# Nanobody recognition of a response regulator receiver protein

The target is a response regulator receiver protein from Rhizorhabdus wittichii, possibly a single domain of it.

Target sequence: MTADLTPSARILIVEDNVAVARSLEILLTYLGHRCAATASAEEAERLDHQLFDLALVDILLPGASGLALADRIAARRPGIGIILMTGSPAHLHHPVAGFRRVLLKPFRPRELEEAIAHALRQRRRVEERRLAPLR

Starting nanobody, numbered sequentially along the chain: QVQLVESGGGLVQAGGSLRLSCAASGRTSDIFLVGWFRQAPGKEREFVAVVLWIGGITDYAHSVKGRFTISRDNAKNTVYLQMNSLKPEDTAVYYCAVFENVSFDPSEAYWGQGTQVTVSS

Backbone model:
Amino acid sequence: MTADLTPSARILIVEDNVAVARSLEILLTYLGHRCAATASAEEAERLDHQLFDLALVDILLPGASGLALADRIAARRPGIGIILMTGSPAHLHHPVAGFRRVLLKPFRPRELEEAIAHALRQRRRVEERRLAPLR
Amino acid sequence: QVQLVESGGGLVQAGGSLRLSCAASGRTSDIFLVGWFRQAPGKEREFVAVVLWIGGITDYAHSVKGRFTISRDNAKNTVYLQMNSLKPEDTAVYYCAVFENVSFDPSEAYWGQGTQVTVSS
């Protein structure tokens, strides 16, 4: 794992489990990223989403759907990369998750690193298409 | 798989210092985080300090920040907890834990047997 191979990103973490959030912050900081951790959908929605390149969102949040939250974040910040997390294998093929990467907890550090690299590549492709239009 | 041996506990007067050691052996290639936790009689086990195995990034419980330092000796596969300015409320059994996954979940950890720390006035 090296920061030279993956561009630094600003990452919003939405995870109600304090221990998981701590481990995520440690890993992401080591990989050269900057993070803000929030414990609920309400807390995450109060932040300025323009400050972030990626959001890492638990599908199951207290009193809320992480899938619905991810949709609202993406609507407010078009082009944000979204990675979903879940403790439930049933979510790995959930139709509403669609094109988004879903990580099954517990996952290895490399799985997250690879998901971030993929999400950042997809953000660049979207941005390139927006900057190269004719019409 | 990974095996953990803790040492360094004991009786110390308030204001004193102790250094705990956690030696890892067996399969150590997948270690992600190593942490110290403690459990006082009648209380739940609580987080104390954690270090990233490869990168050395650390985090601490608020109650010990500035007094305790976690560190790693790569050559010995050993993690240390330097405990300074000890208080009677630091009295507990201290446990070393190894995490291989991004969860920090006690049920996913490998645990040591624990070492008693007693701080007297």

Every structure and binding effect described here is computed, so each is a plausible estimate and none is a measurement.

## 1. V102->P

Under V102->P, binding to the target is predicted to be far worse, and the starting design is kept. In the binder's CDR3, V102 packs against the target's S23, L24, F107 and P109 and makes a backbone-to-backbone hydrogen bond with F107. The variant has no reliable modelled pose. Proline lacks an amide hydrogen and restricts the backbone, either of which could disrupt this pairing.

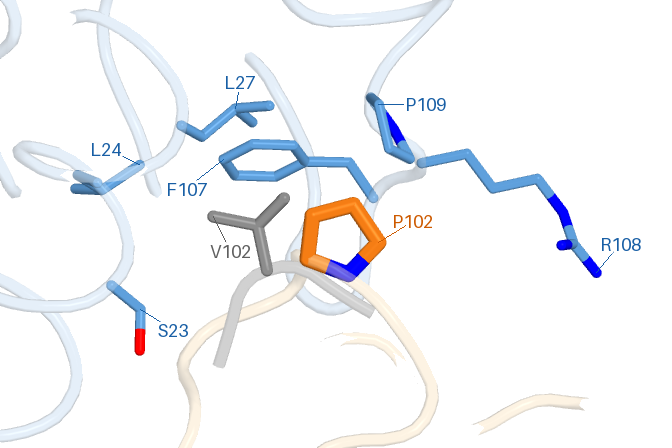
V102->P beside the target's S23, L24, F107 and P109, with the old side chain gray, the new one orange and target residues blue. Here and below, any dashes link polar atoms that lie close in one sampled model; the discussion ignores those that don't recur across predictions.

## 2. N101->G

The mutation N101->G sharply diminishes predicted binding and is dropped. N101, also in CDR3, lies against the target's loop residues P106 and F107 and hydrogen-bonds to R108. With glycine, the complex cannot be modelled with confidence. Losing the side chain probably removes an anchor while making the loop more flexible.

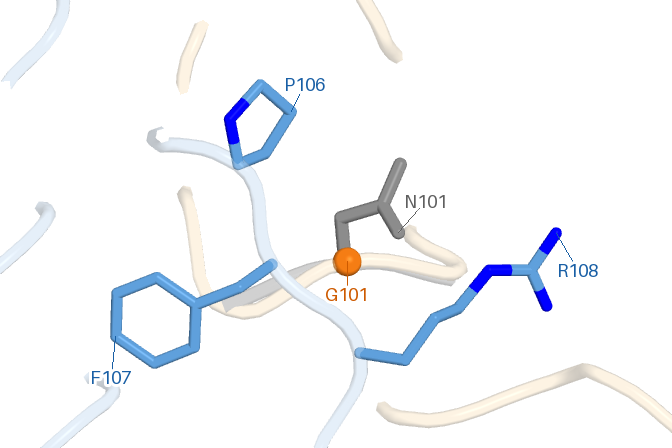
N101->G with the target's P106, F107 and R108.

## 3. I54->W

Against the target, the I54->W variant is predicted to outperform the starting design, and it becomes the best design so far. In CDR2, I54 only grazes the target's Y30, whereas tryptophan rests on L27, Y30 and P109. The binder's V102 also gains a backbone hydrogen bond to the target's S23. The broad indole ring appears to cover a hydrophobic patch that isoleucine cannot span.

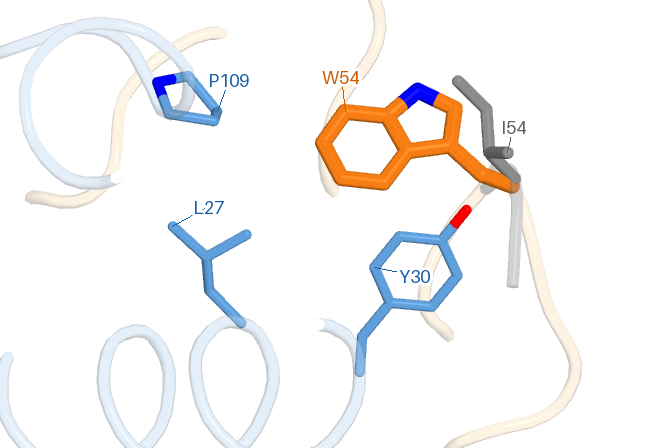
I54->W with the target's L27, Y30 and P109.

## 4. E108->G

When E108->G is introduced into the best design so far, predicted binding is essentially unchanged, and the mutation is not retained. The binder's E108, in CDR3, leans on the target's P106, while glycine makes no lasting contact. That packing evidently contributes little.

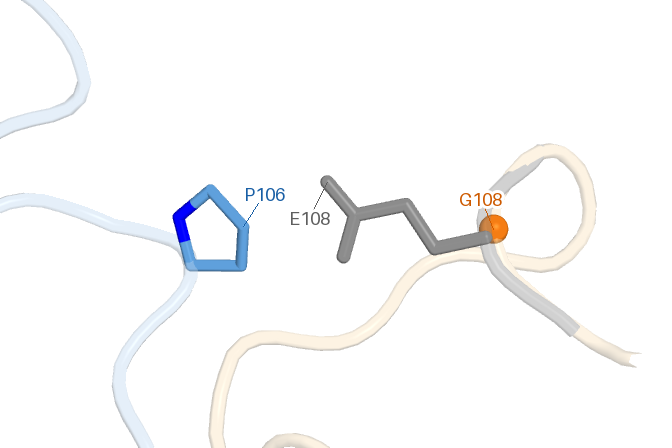
E108->G with the target's P106.

## 5. F104->Y

Carrying F104->Y, the nanobody is expected to bind like the best design so far, which stays in place. Both rings at this CDR3 position pack against the target's A19, and the added hydroxyl finds no partner on the target. The binder's E100 loses its salt bridge to the target's R108 without an evident net cost.

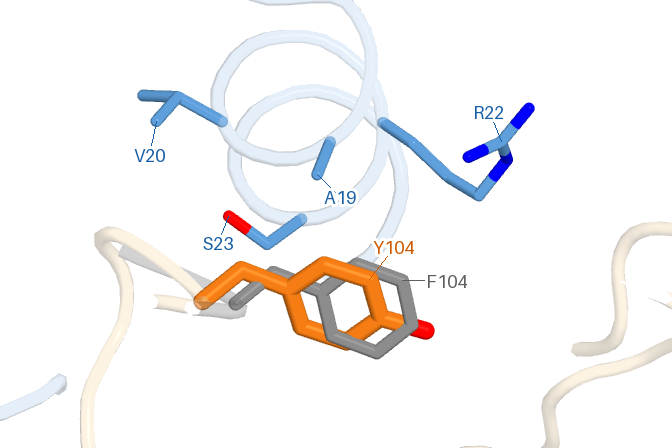
F104->Y with the target's A19, V20, R22 and S23.

## 6. S103->R

Under S103->R, predicted binding is much worse, so serine stays. S103 in CDR3 touches the target's P106. Arginine keeps that contact and reaches V20 as well, so the contacts alone do not explain the decline. A long, positive side chain may be hard to accommodate beside nonpolar V20 and the target's nearby K105.

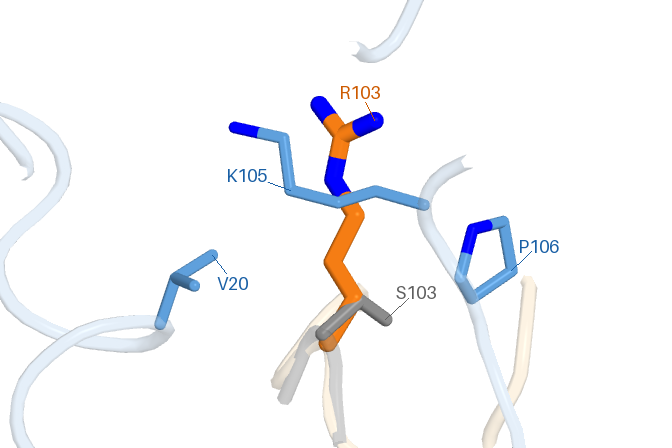
S103->R with the target's V20, K105 and P106.

## 7. L52->F

With the mutation L52->F, computed binding is greatly diminished, and the variant is set aside. L52 in CDR2 sits against I26 and Y30 on a target helix. Phenylalanine yields no dependable pose. Although it is also hydrophobic, its rigid ring is probably too bulky for the space that leucine fills.

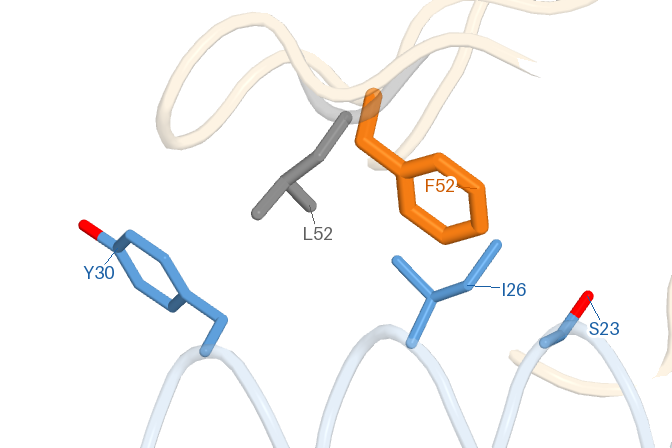
L52->F with the target's S23, I26 and Y30.

## 8. V102->F

The V102->F variant is predicted to perform far worse against the target than the best design so far, and it is discarded. Valine fits among the target's S23, L24, F107 and P109, with backbone hydrogen bonds to S23 and F107. As with proline, no convincing pose emerges. The site seems to need both a compact side chain and an ordinary backbone amide.

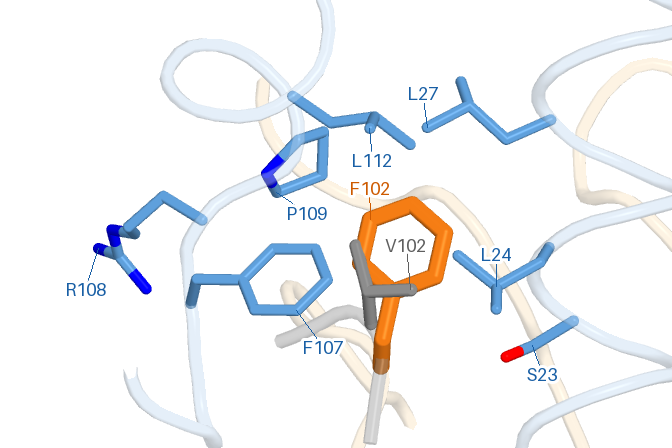
V102->F among the target's S23, L24, L27, F107, P109 and L112.

## 9. W54->G

When W54->G is introduced, modelled binding is weakened, so tryptophan remains. Glycine gives up the packing on the target's L27, Y30 and P109, and the binder's V102 loses its hydrogen bond to S23. A new contact between the binder's F104 and the target's R22 does not compensate. Like the comparison with isoleucine, this suggests that the position rewards a large hydrophobic surface.

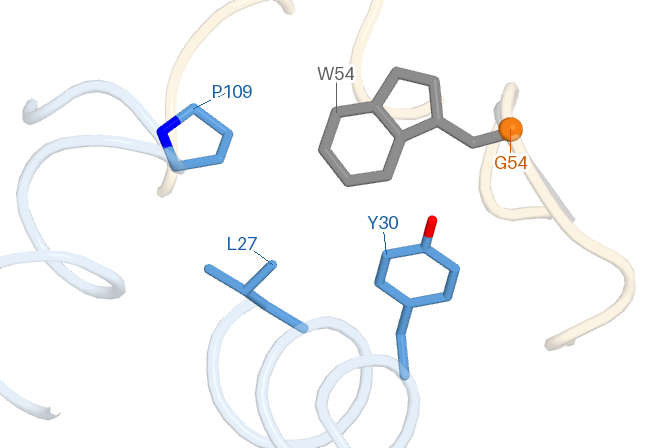
W54->G with the target's L27, Y30 and P109.

## 10. V50->D

Carrying V50->D, the nanobody is expected to bind far worse than the best design so far, and valine is kept. V50 in CDR2 packs against the target's R22. An acid might seem a natural partner for arginine, but the variant cannot be placed reliably on the target. One likely cost is stripping water from a carboxylate at a sheltered position.

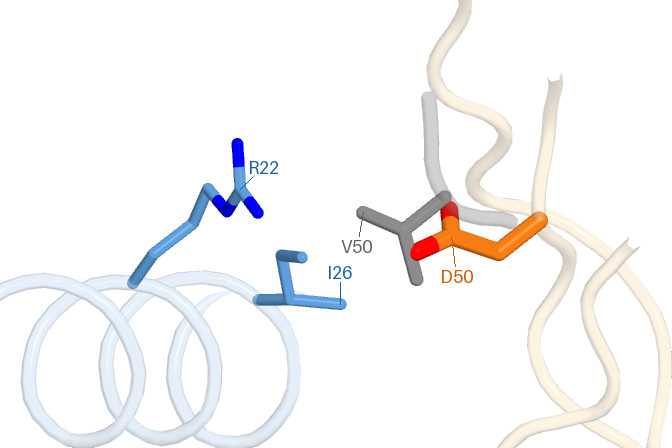
V50->D with the target's R22 and I26.

## 11. L33->V

Under L33->V, binding is predicted to be worse, and the mutation is not adopted. L33 in CDR1 packs against the target's S23 and I26, while the shorter valine merely brushes I26. The hydrogen bond between the binder's V102 and the target's S23 also disappears. Leucine's extra reach seems necessary to meet the helix.

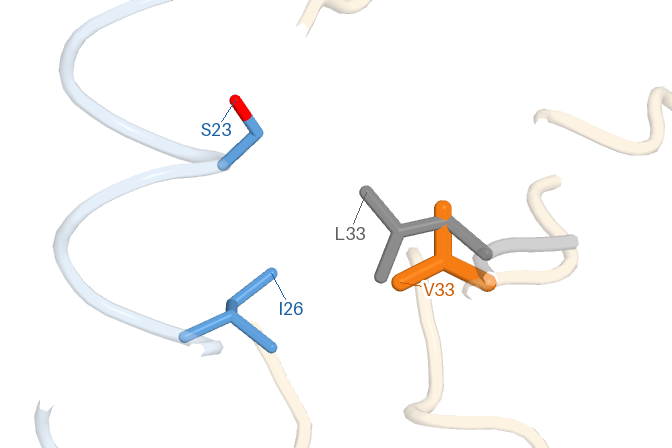
L33->V with the target's S23 and I26.

## 12. S103->G

The mutation S103->G enhances predicted binding, and this variant becomes the best design so far. Serine's packing on the target's P106 gives way to a backbone hydrogen bond between G103 and the target's S23. The binder's V102, in turn, loses both its bond to S23 and its packing there. Glycine may let CDR3 settle more comfortably against the helix, a reading consistent with the poor result for bulky arginine.

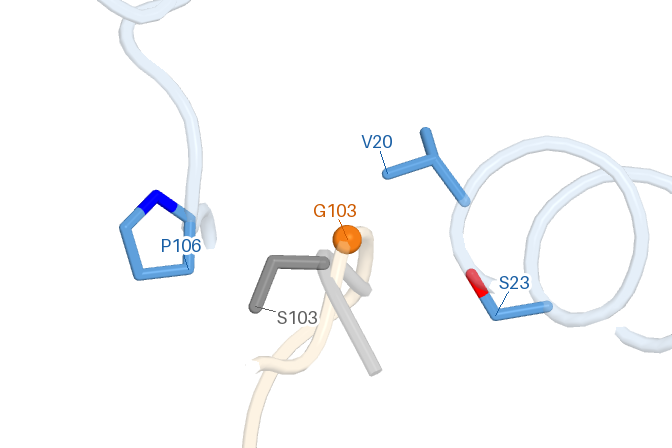
S103->G with the target's V20, S23 and P106.

## 13. T58->A

Against the target, the T58->A variant is computed to do better than the best design so far and takes its place. Neither residue at this CDR2 position makes a steady contact with the target. In the binder's framework, Y60 gains a backbone hydrogen bond to the target's R22, while F47 stops packing against it. The benefit is presumably indirect, and these contacts do not establish its cause.

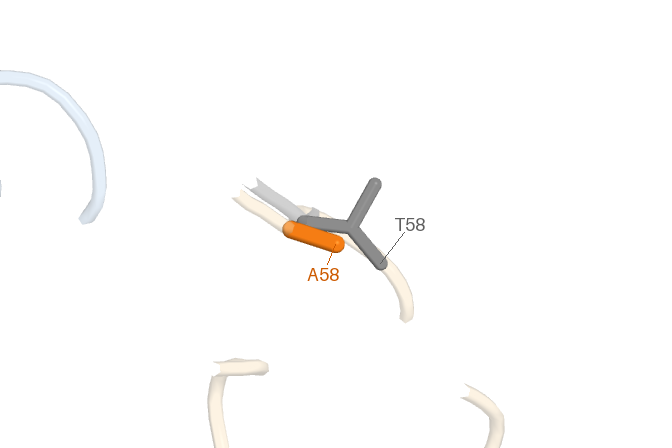
T58->A, with no target residue near enough to be drawn.

## 14. E100->N

When E100->N is introduced, predicted binding is weakened, so glutamate stays. The salt bridge from this CDR3 position to the target's R108 is replaced by a backbone hydrogen bond. The binder also loses W54's contact with L27 and those of Y60 and F104 with R22, while its F47 and V102 pick up the target's R22 and P109, respectively. Loss of the charge may matter, but the bridge also vanished harmlessly under F104->Y, so the wider rearrangement may contribute.

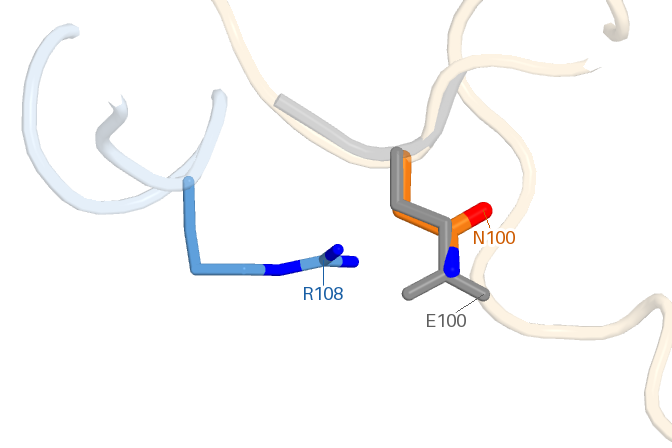
E100->N with the target's R108.

## 15. F104->Y

Carrying F104->Y, now alongside G103 and A58, the nanobody is again expected to bind like the best design so far, and phenylalanine is retained. F104 here touches the target's A19, R22 and S23, whereas tyrosine keeps only A19. The binder's E100 gains packing on the target's R108, and its Y60 loses the hydrogen bond to R22. These peripheral contacts seem able to shift with little net effect.

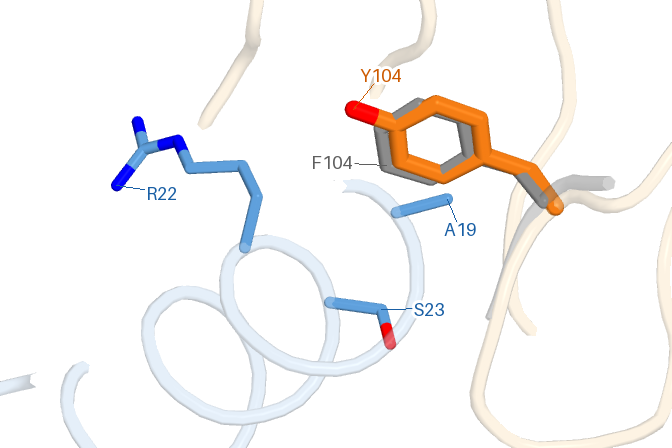
F104->Y with the target's A19, R22 and S23.

## 16. N101->D

Under N101->D, modelled binding is worse, and asparagine is kept. Aspartate preserves the packing on the target's P106 and F107 and turns the hydrogen bond with R108 into a salt bridge. Elsewhere, the binder's Y60 and F104 let go of R22 and F104 leaves S23, while F47 and V102 gain contacts with the target's R22 and P109, respectively. Since the binder's D30 and E100 already pair with R108, another acid may bring more repulsion and desolvation cost than attraction.

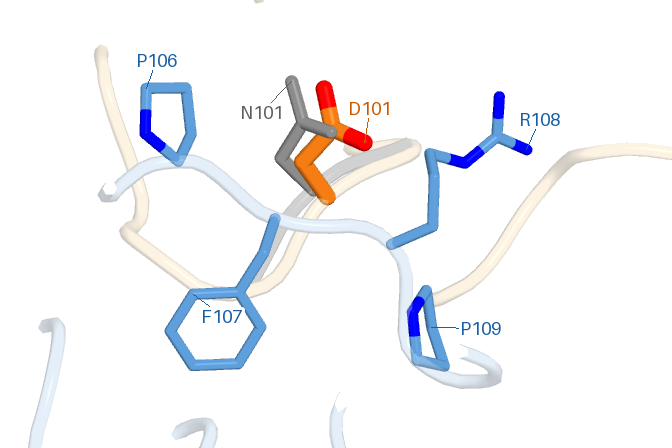
N101->D with the target's P106, F107, R108 and P109.

## 17. L33->F

The mutation L33->F severely diminishes computed binding and is not carried forward. Leucine fits against the target's S23 and I26, but phenylalanine leaves the binding pose uncertain. Taken with the valine result, this suggests a narrow size window, in which a shorter side chain loses contact and a larger one crowds the helix.

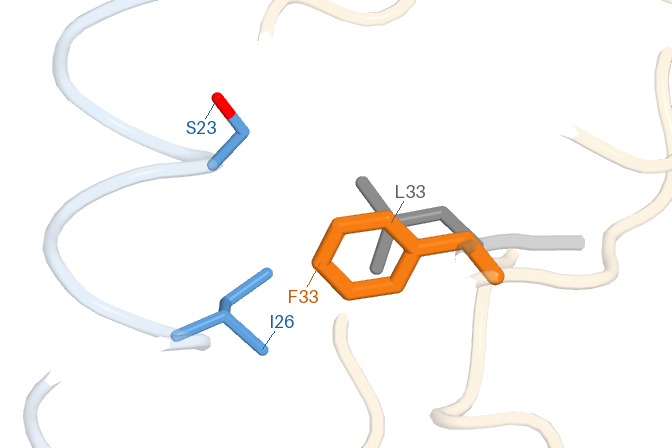
L33->F with the target's S23 and I26.

## 18. E108->P

Against the target, the E108->P variant is predicted to fare worse than the best design so far, which is retained. The binder's E108 now only skims the target's P106, and proline makes no persistent contact. The binder's W54 and F104 lose the target's L27 and S23, respectively, while its F47 regains R22. Because glycine was tolerated here in an earlier design, proline's constraint on the CDR3 backbone is a likelier cause than the missing glutamate.

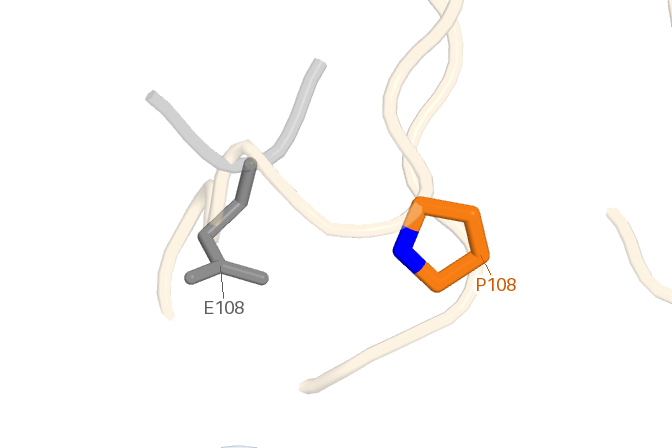
E108->P, with the old binder laid onto the new pose and no target residue close enough to be drawn.

## The resulting design and what the target favors

The best design overall carries I54->W, S103->G and T58->A. It is predicted to bind far better than the starting nanobody, and its interface is modelled with confidence.

Final sequence: QVQLVESGGGLVQAGGSLRLSCAASGRTSDIFLVGWFRQAPGKEREFVAVVLWWGGIADYAHSVKGRFTISRDNAKNTVYLQMNSLKPEDTAVYYCAVFENVGFDPSEAYWGQGTQVTVSS

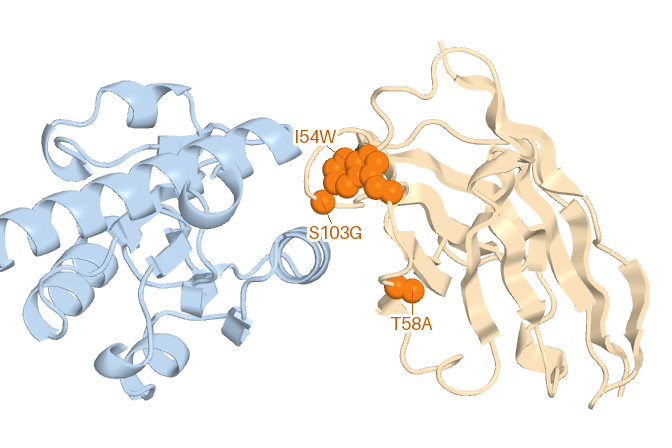
The whole final complex, with the target pale blue, the binder pale orange and side chains that differ from the start as orange spheres.

The predictions favor a binder that grips both the target's helix from A19 to Y30 and its segment from P106 to P109. On the helix, they favor closely fitted leucines at binder positions 33 and 52, valine at 50, and a broad tryptophan at 54 spanning the target's L27, Y30 and P109. The binder's F32 and I57 add packing, and its D30 and D59 pair with the target's R108 and R22, respectively, although none of these was varied.

In CDR3, the predictions favor an acid at 100 and a neutral amide at 101 facing the target's R108, a compact valine at 102 whose backbone pairs with F107, and glycine at 103 beside S23. Either phenylalanine or tyrosine serves at 104. Away from the target, alanine is preferred to threonine at 58.

The changes predicted to harm binding are aromatic bulk at 33, 52 or 102, smaller residues at 33, 54 or 101, proline at 102 or 108, asparagine at 100 and arginine at 103. Aspartate at 50 or 101 is also disfavored, even though each position lies next to a target arginine.